Researcher: The target is the plasmid mobilization relaxosome protein MobC from Fusobacteriaceae, possibly one domain of it: MKNLSVRLNEEDYNILEIKSNALGVTKNEFIRRIIRLSVIDNIEDFNTNLKELLLLKRSLSNNINQLAKKGHNVEKFEEVKKELDELWESLNQ

The starting antibody Fv has a heavy chain (HC) and a light chain (LC), each numbered sequentially: VH: QVQLVQSGAEVKKPGASVKVSCKASGYTFTSYSIHWVRQAPGQGLEWMGYIYPSDGRTKYNEKFRGKATMTSDTSASTAYMELSSLRSDDTAVYYCARDGYLSNALDYWGQGTTVTVSS VL: DIVMTQSPSTLSASVGDRVTITCKASQDIFFALAWYQQKPGKAPKLLISDADDLEYGVPSRFSGSGSGTEFTLTISSLQPDDFATYFCQQDLINPFTFGQGTKLEIK

In silico complex, binder last:
């Protein structure tokens, strides 16, 4: 067993406490479970997934903007846009 | 025809504030972000931030946090940028620009608003 | 902040020449790069998005290439209308920084 010291801001600490208490586990056990459940196995896989996300966003942007130039309404894509924007923001903060 | 029309030139003294407007037409105002870009005399372009009018969310270049405040009025299809505590180095042309859908590229630009700060 | 460095700062060329402008990013920006043209007293105009996507209405003599950290704008046969300053911009990560510009002078 190796020790790790981590500093958390108040918001992150409160989230950790609430979620670990809800599962009935220690904060350390909660952290260990999150590490095991992570979909990111290494930095190379992470960069590949980011690149694929960017390619998908680019393809959607190109297609939707072509429709908009032809006079089509883009409002029906707002839910997809919202989800992509939220995902991107979570990756950058 | 997408069009962004900005308010006219402003001359201000140090310490004052200024609010630049950017009126949009020819598209659904709430579907696209409005970015603000400045250009000091004889200088390059500097990205300041954006507002997304659908929900009012903003992102600022940290350099301009506290200096610039970006807002919008969806009923008037108009974005605003207020600059506070003006200094002589705030003298620049300020552009508004619209991005493309799901894009950060700026495909339509306003004509620019010259803000001059002098004693 | 991602630093965008353009070269050259000034480029002189004749009508009909092929010209290339380079933009380097201080870190990997994949393809998140745009090119703009600005004429004196005018707002910038988007030429290319996502490194190589030509904007509608932009003449086909303009092309973009590159990925990662190094990008180029090419004008295959320079026209008198192409006298301008050209800027690159990364649009991946806040703040969306511009290069310092390349002034293209047509002789």
């Amino acid at each position: 067993m190796k020790n790790l010291s981590v500093r958390l801001n108040e918001e992150d600490y409160n989230i950790l406490e609430i979620k670990s208490n809800a599962l009935g586990v220690t904060k350390n056990e909660f952290i260990r479970r999150i590490i095991r459940l992570s979909v990111i196995d290494n930095i190379e896989d992470f960069n590949t997934n980011l690149k694929e996300l960017l390619l998908l966003k680019r393809s959607l942007s190109n297609n939707i903007n072509q429709l908009a130039k032809k006079g089509h309404n883009v409002e029906k894509f707002e839910e997809v846009k919202k989800e992509l924007d939220e995902l991107w923001e979570s990756l950058n903060q | 025809q997408v069009q962004l029309v900005q308010s006219g030139a402003e001359v201000k003294k140090p310490g004052a504030s200024v609010k630049v407007s950017c009126k949009a037409s020819g598209y659904t105002f709430t579907s696209y972000s409005i970015h603000w870009v400045r250009q000091a005399p004889g200088q390059g372009l500097e990205w300041m931030g954006y507002i997304y009018p659908s929900d009012g969310r903003t992102k600022y270049n940290e350099k301009f946090r506290g200096k610039a405040t970006m807002t919008s009025d969806t009923s008037a299809s108009t974005a605003y940028m207020e600059l506070s505590s003006l200094r002589s180095d705030d003298t620049a042309v300020y552009y508004c620009a619209r991005d493309g859908y799901l894009s950060n590229a700026l495909d339509y630009w306003g004509q620019g608003t010259t803000v001059t700060v002098s004693s | 902040d991602i630093v965008m460095t353009q070269s050259p700062s000034t480029l002189s060329a004749s009508v009909g020449d092929r010209v290339t402008i380079t933009c380097k990013a201080s870190q990997d920006i994949f393809f998140a790069l745009a090119w703009y043209q600005q004429k004196p007293g005018k707002a910038p105009k988007l030429l290319i998005s996502d490194a190589d996507d030509l904007e509608y209405g932009v003449p086909s003599r303009f092309s973009g290439s590159g990925s990662g950290t190094e990008f180029t704008l090419t004008i295959s046969s320079l026209q008198p209308d192409d006298f301008a300053t050209y800027f690159c911009q990364q649009d991946l990560i806040n703040p969306f920084t511009f290069g310092q510009g390349t002034k293209l002078e047509i002789k």

Modeller: All the structures and binding outcomes here are computed predictions, and none is a measurement.

Researcher: How does the first candidate, LC I93F in CDR-L3, fare?

Modeller: It ranks lower than the starting design, which remains the current lead. LC I93 only grazes target N92. The phenylalanine variant has no reliable predicted pose, so contacts cannot explain the drop.

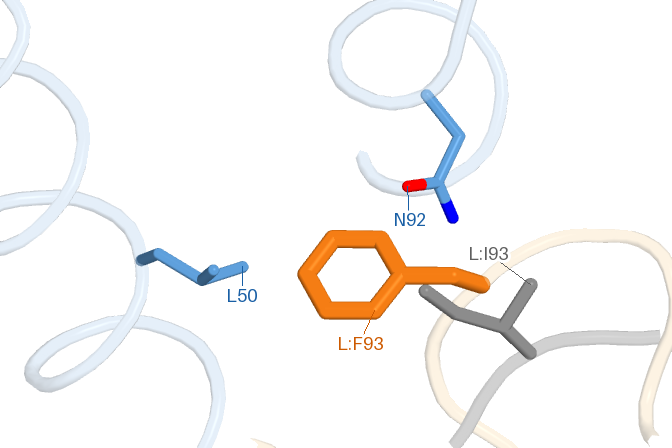
LC I93F is shown with target L50 and N92, with the old side chain gray, the new one orange and target residues blue. The close-ups each come from a single predicted structure, whose polar contacts are dashed; only those that persist from model to model count as bonds in the text.

Researcher: What about LC F31V, in CDR-L1?

Modeller: That comes out behind in the prediction. LC F31 rests against target L54, L55 and R58. Valine's placement is uncertain, but although it is hydrophobic, it is probably too short to cover the same patch.

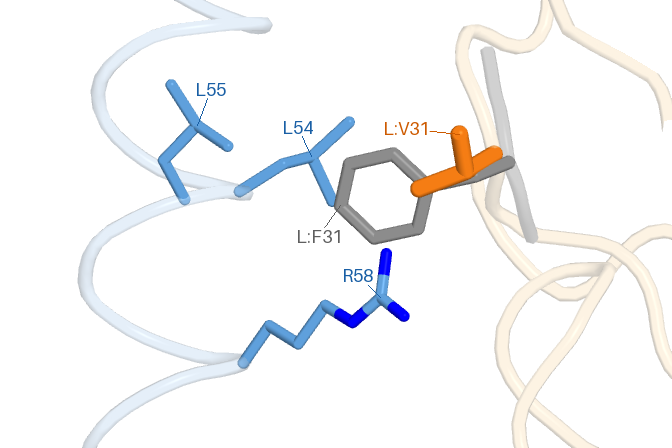
LC F31V is shown with target L54, L55 and R58.

Researcher: And HC L102K, in CDR-H3?

Modeller: The replacement is predicted to be damaging. HC L102 nestles against target L60, S61, K81 and L84. No trustworthy pose emerges, but a positive charge plausibly fits poorly between two leucines and another lysine.

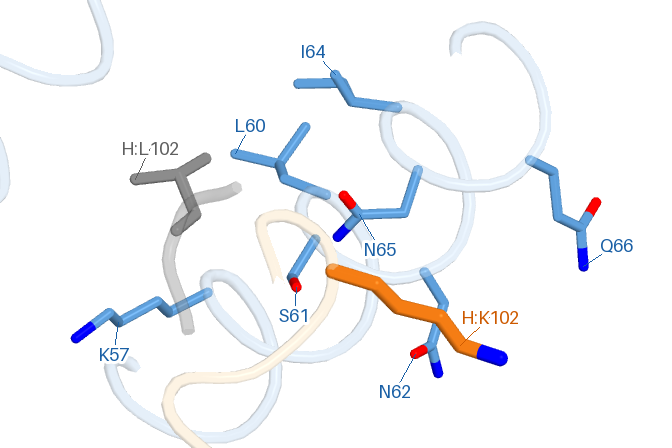
HC L102K is overlaid on the earlier design's pose, with target residues including K57, L60, S61 and I64.

Researcher: What does LC D50N do in CDR-L2?

Modeller: It ranks lower. LC D50 engages target R58 through packing, a backbone hydrogen bond and a salt bridge. Asparagine has a similar shape but no charge, so losing the salt bridge is a likely cost, though the new geometry is unresolved.

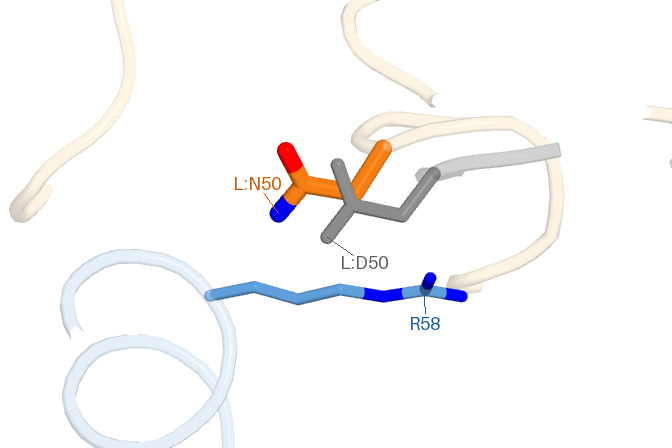
LC D50N appears with target R58.

Researcher: How about LC F30W, in CDR-L1?

Modeller: This candidate falls behind the current lead in the prediction. LC F30 lies against target K51 and L54. Tryptophan stays aromatic but may be too bulky there; without a dependable pose, that remains a guess.

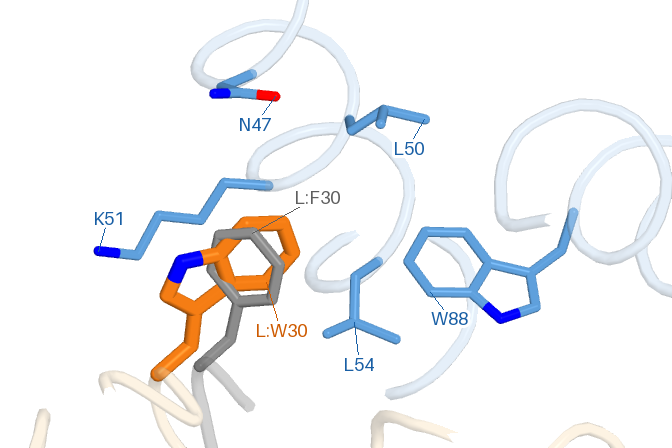
LC F30W is drawn with target N47, L50, K51, L54 and W88.

Researcher: What happens with HC Y32H, in CDR-H1?

Modeller: It is predicted to be damaging. HC Y32 leans on target V74. The smaller, more polar histidine may suit that hydrophobic side chain less well, although its position is uncertain.

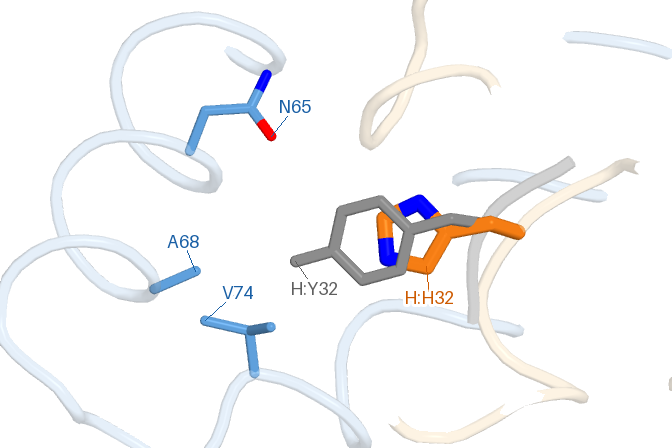
HC Y32H is shown with target N65, A68 and V74.

Researcher: And HC Y101I, in CDR-H3?

Modeller: Isoleucine ranks lower. HC Y101 packs against target I64, V74, F77 and K81. It also makes backbone hydrogen bonds with target S61 and N65, and bonds to E78 and the main chain of F77 and E78. The variant cannot be placed reliably, but isoleucine lacks both ring and hydroxyl and presumably cannot span this site.

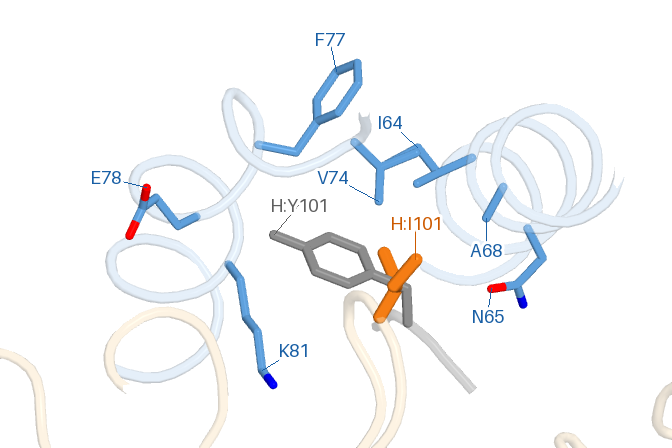
HC Y101I appears among target residues including I64, V74, F77, E78 and K81.

Researcher: In the same loop, how does HC S103L do?

Modeller: The prediction puts it behind. HC S103 only brushes target S61, and the leucine variant has no convincing pose, so the contacts leave this result unexplained.

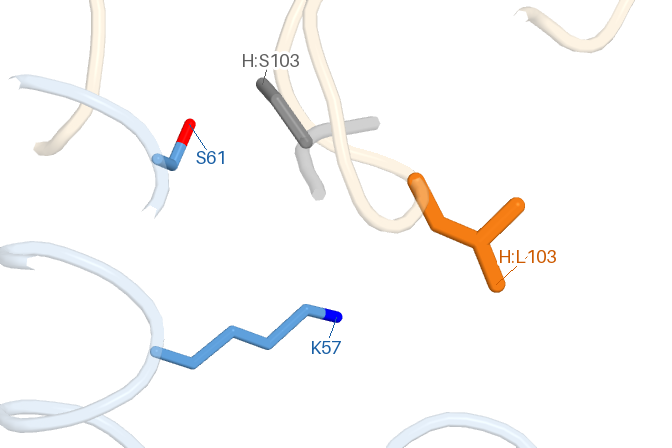
HC S103L is overlaid on the earlier design's pose, with target K57 and S61.

Researcher: What about LC D52I, in CDR-L2?

Modeller: That replacement is predicted to be damaging. LC D52 joins LC D50 and D53 in forming salt bridges with target R58. The new pose is unclear, but isoleucine cannot pair with a charge, which probably accounts for the result.

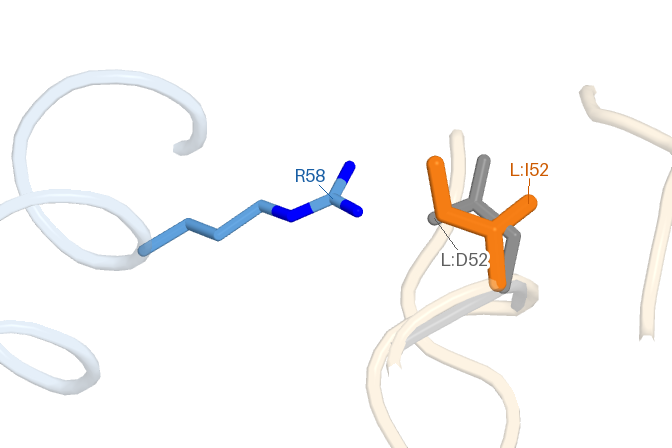
LC D52I is overlaid on the earlier design's pose, with target R58.

Researcher: How does HC R57D/S103D fare, changing CDR-H2 and CDR-H3 together?

Modeller: The pair ranks lower. HC R57 packs and forms a salt bridge with target D85, while sitting near the like charge of K81. Aspartate might relieve that repulsion but create another with D85. HC S103D adds a charge where serine skims target S61. With no reliable pose and two replacements, neither can be singled out.

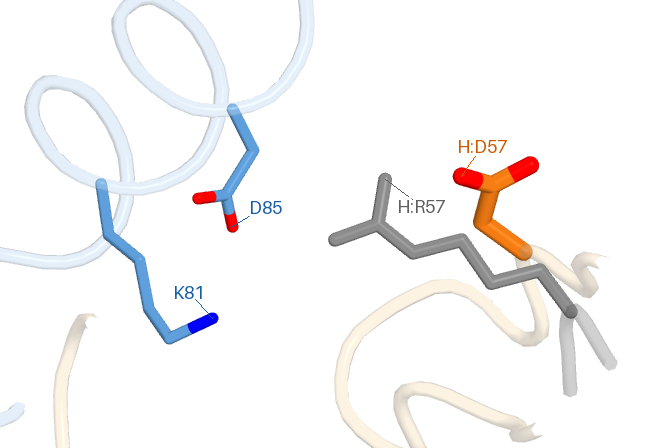
HC R57D is shown with target K81 and D85.

Researcher: And HC S103K on its own?

Modeller: It ranks higher and becomes the current lead. HC K103 packs against target S61, which serine hardly reaches, and neighbouring HC L102 gains contact with target K57. Since leucine ranks lower here, size alone seems insufficient; a flexible chain with a polar tip may suit this polar stretch of helix.

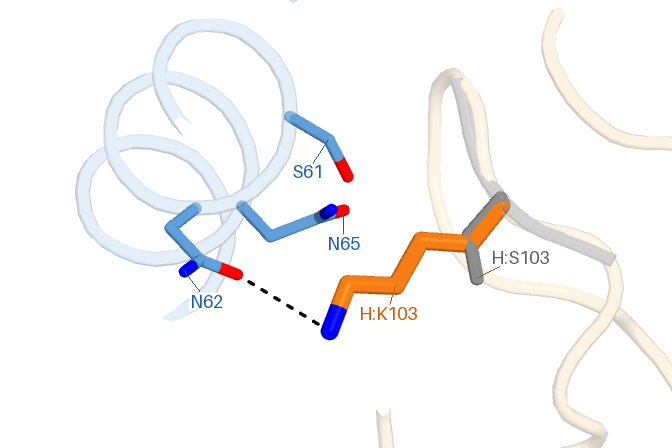
HC S103K is drawn with target S61, N62 and N65.

Researcher: On that background, what does HC Y32N do?

Modeller: It comes out behind in the prediction. The packing against target V74 disappears, and asparagine merely grazes E78. Nearby, HC Y52 trades target E78 and K81 for K82 and D85, HC Y50 gains a hydrogen bond to D85, and HC R57 no longer sits close to K81. Taken with the histidine result, this suggests that tyrosine's cover of V74 matters.

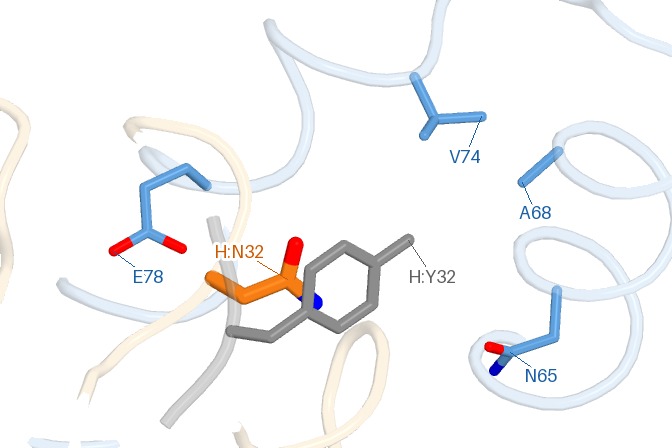
HC Y32N appears with target N65, A68, V74 and E78.

Researcher: How about HC L102Y?

Modeller: It ranks far lower. In the current lead, HC L102 fits against target K57, S61, K81 and L84. Tyrosine yields no dependable pose. Like lysine, it is longer and more polar than leucine, which may be unwelcome in this space.

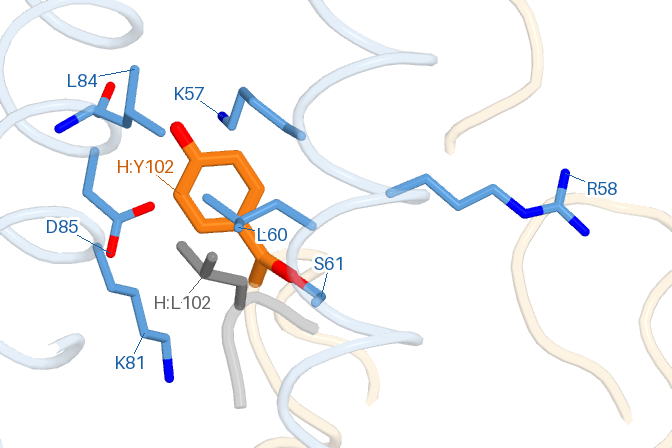
HC L102Y is shown among target residues including K57, L60, S61, K81 and L84.

Researcher: What happens with LC F31E?

Modeller: Glutamate is predicted to be damaging. It gives up the ring's packing against target L54, L55 and R58, keeping only a glancing contact with R58, and LC D50 loses its backbone hydrogen bond to that arginine. As with valine, the likely cost is lost hydrophobic coverage, even with an opposite charge nearby.

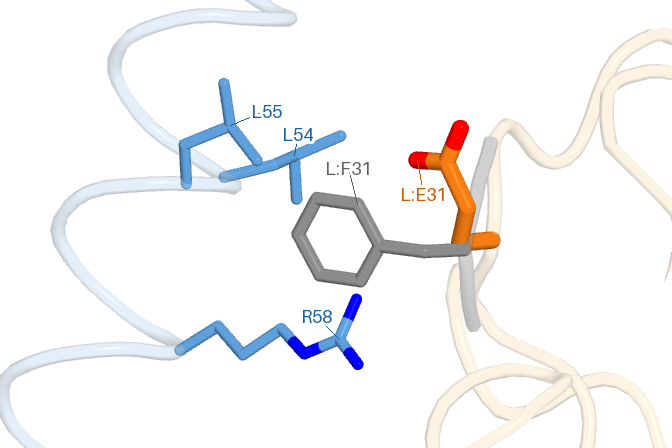
LC F31E is drawn with target L54, L55 and R58.

Researcher: And HC G100L, in CDR-H3?

Modeller: This candidate comes out ahead in the prediction, so HC G100L joins HC S103K in the current lead. Glycine scarcely meets target N65, whereas leucine packs against it. HC Y101 loses its hydrogen bonds to target E78, but the added surface contact apparently outweighs that.

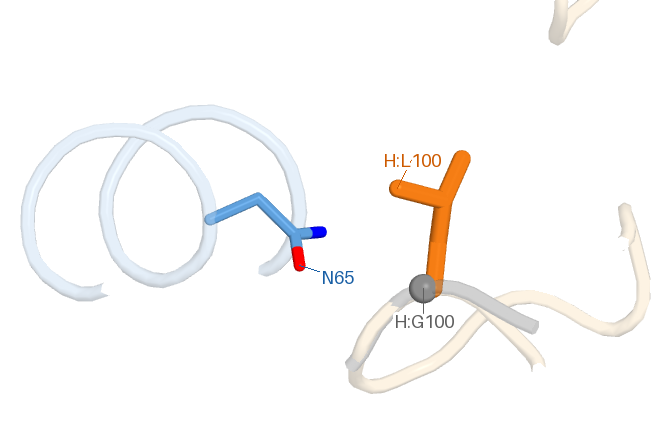
HC G100L appears with target N65.

Researcher: What about HC S33N/LC I93F, in CDR-H1 and CDR-L3?

Modeller: The combination ranks higher, and both replacements enter the current lead. Neither old residue has a steady target contact in the preceding lead. Now LC F93 packs against target W88, a plausible aromatic pairing, and HC N33 brushes target K81, while HC Y52 loses its hydrogen bond to E78. LC I93F alone ranks lower on the starting design, so the gain could reflect HC S33N, the altered CDR-H3 background, or their interplay with the new ring.

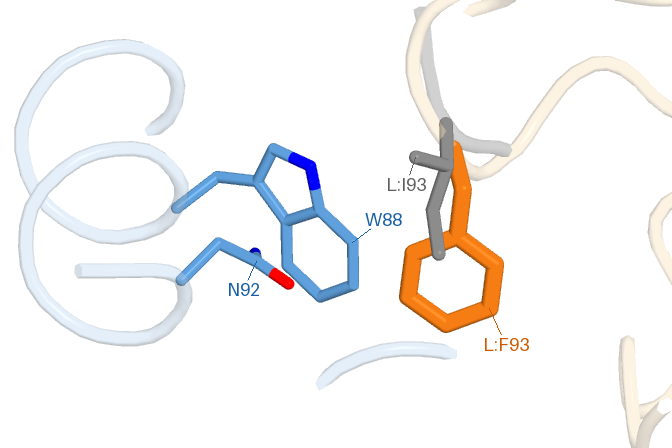
LC I93F is shown with target W88 and N92.

Researcher: How does HC D55L/L102I fare, in CDR-H2 and CDR-H3?

Modeller: It is predicted to be severely damaging, and the current lead stands. HC D55 lightly touches target K82, while leucine there makes no steady contact. HC I102 retains leucine's partners, target K57, L60, S61, K81 and L84, and HC Y101 regains a hydrogen bond to the E78 backbone. These contacts do not explain so large a drop, and neither replacement is isolated.

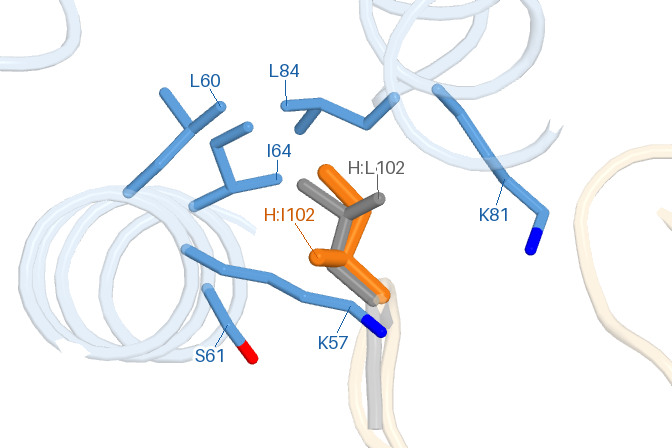
HC L102I is drawn with target K57, L60, S61, I64, K81 and L84.

Researcher: Which candidate ranks highest overall?

Modeller: The one carrying HC S33N/G100L/S103K and LC I93F. It ranks far higher than the start, with moderate confidence in its predicted interface. Its sequence is: VH: QVQLVQSGAEVKKPGASVKVSCKASGYTFTSYNIHWVRQAPGQGLEWMGYIYPSDGRTKYNEKFRGKATMTSDTSASTAYMELSSLRSDDTAVYYCARDLYLKNALDYWGQGTTVTVSS VL: DIVMTQSPSTLSASVGDRVTITCKASQDIFFALAWYQQKPGKAPKLLISDADDLEYGVPSRFSGSGSGTEFTLTISSLQPDDFATYFCQQDLFNPFTFGQGTKLEIK

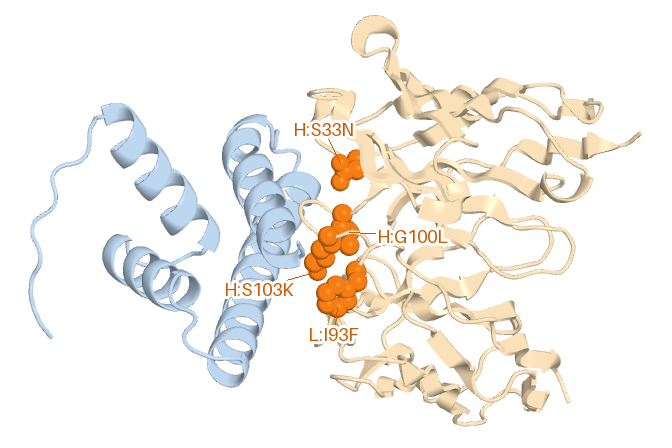
The whole final complex is shown with the target pale blue, the binder pale orange and the side chains that differ from the start as orange spheres.

Researcher: What does this target want from a binder?

Modeller: The predictions favor close CDR-H3 packing along its helices. That means tyrosine at HC 101 against target I64, V74, F77 and K81, and leucine at HC 102 against L60 and L84. On either side, they favor leucine at HC 100 against target N65 and lysine at HC 103, which in the final model lies on S61 and hydrogen-bonds to N62.

On the light chain, they favor phenylalanines at LC 30 and 31 around target L54, and aspartates at LC 50 and 52 that join LC D53 around target R58. The top candidate also covers target W88 with LC L92 and F93, keeps HC Y32 on target V74, and pairs HC R57 and K59 with target D85 and E89.

The predictions argue against removing the negative charges around target R58, shrinking the aromatic residues at HC 32, HC 101 or LC 31, enlarging LC F30, and putting a charged or bulky side chain at HC 102.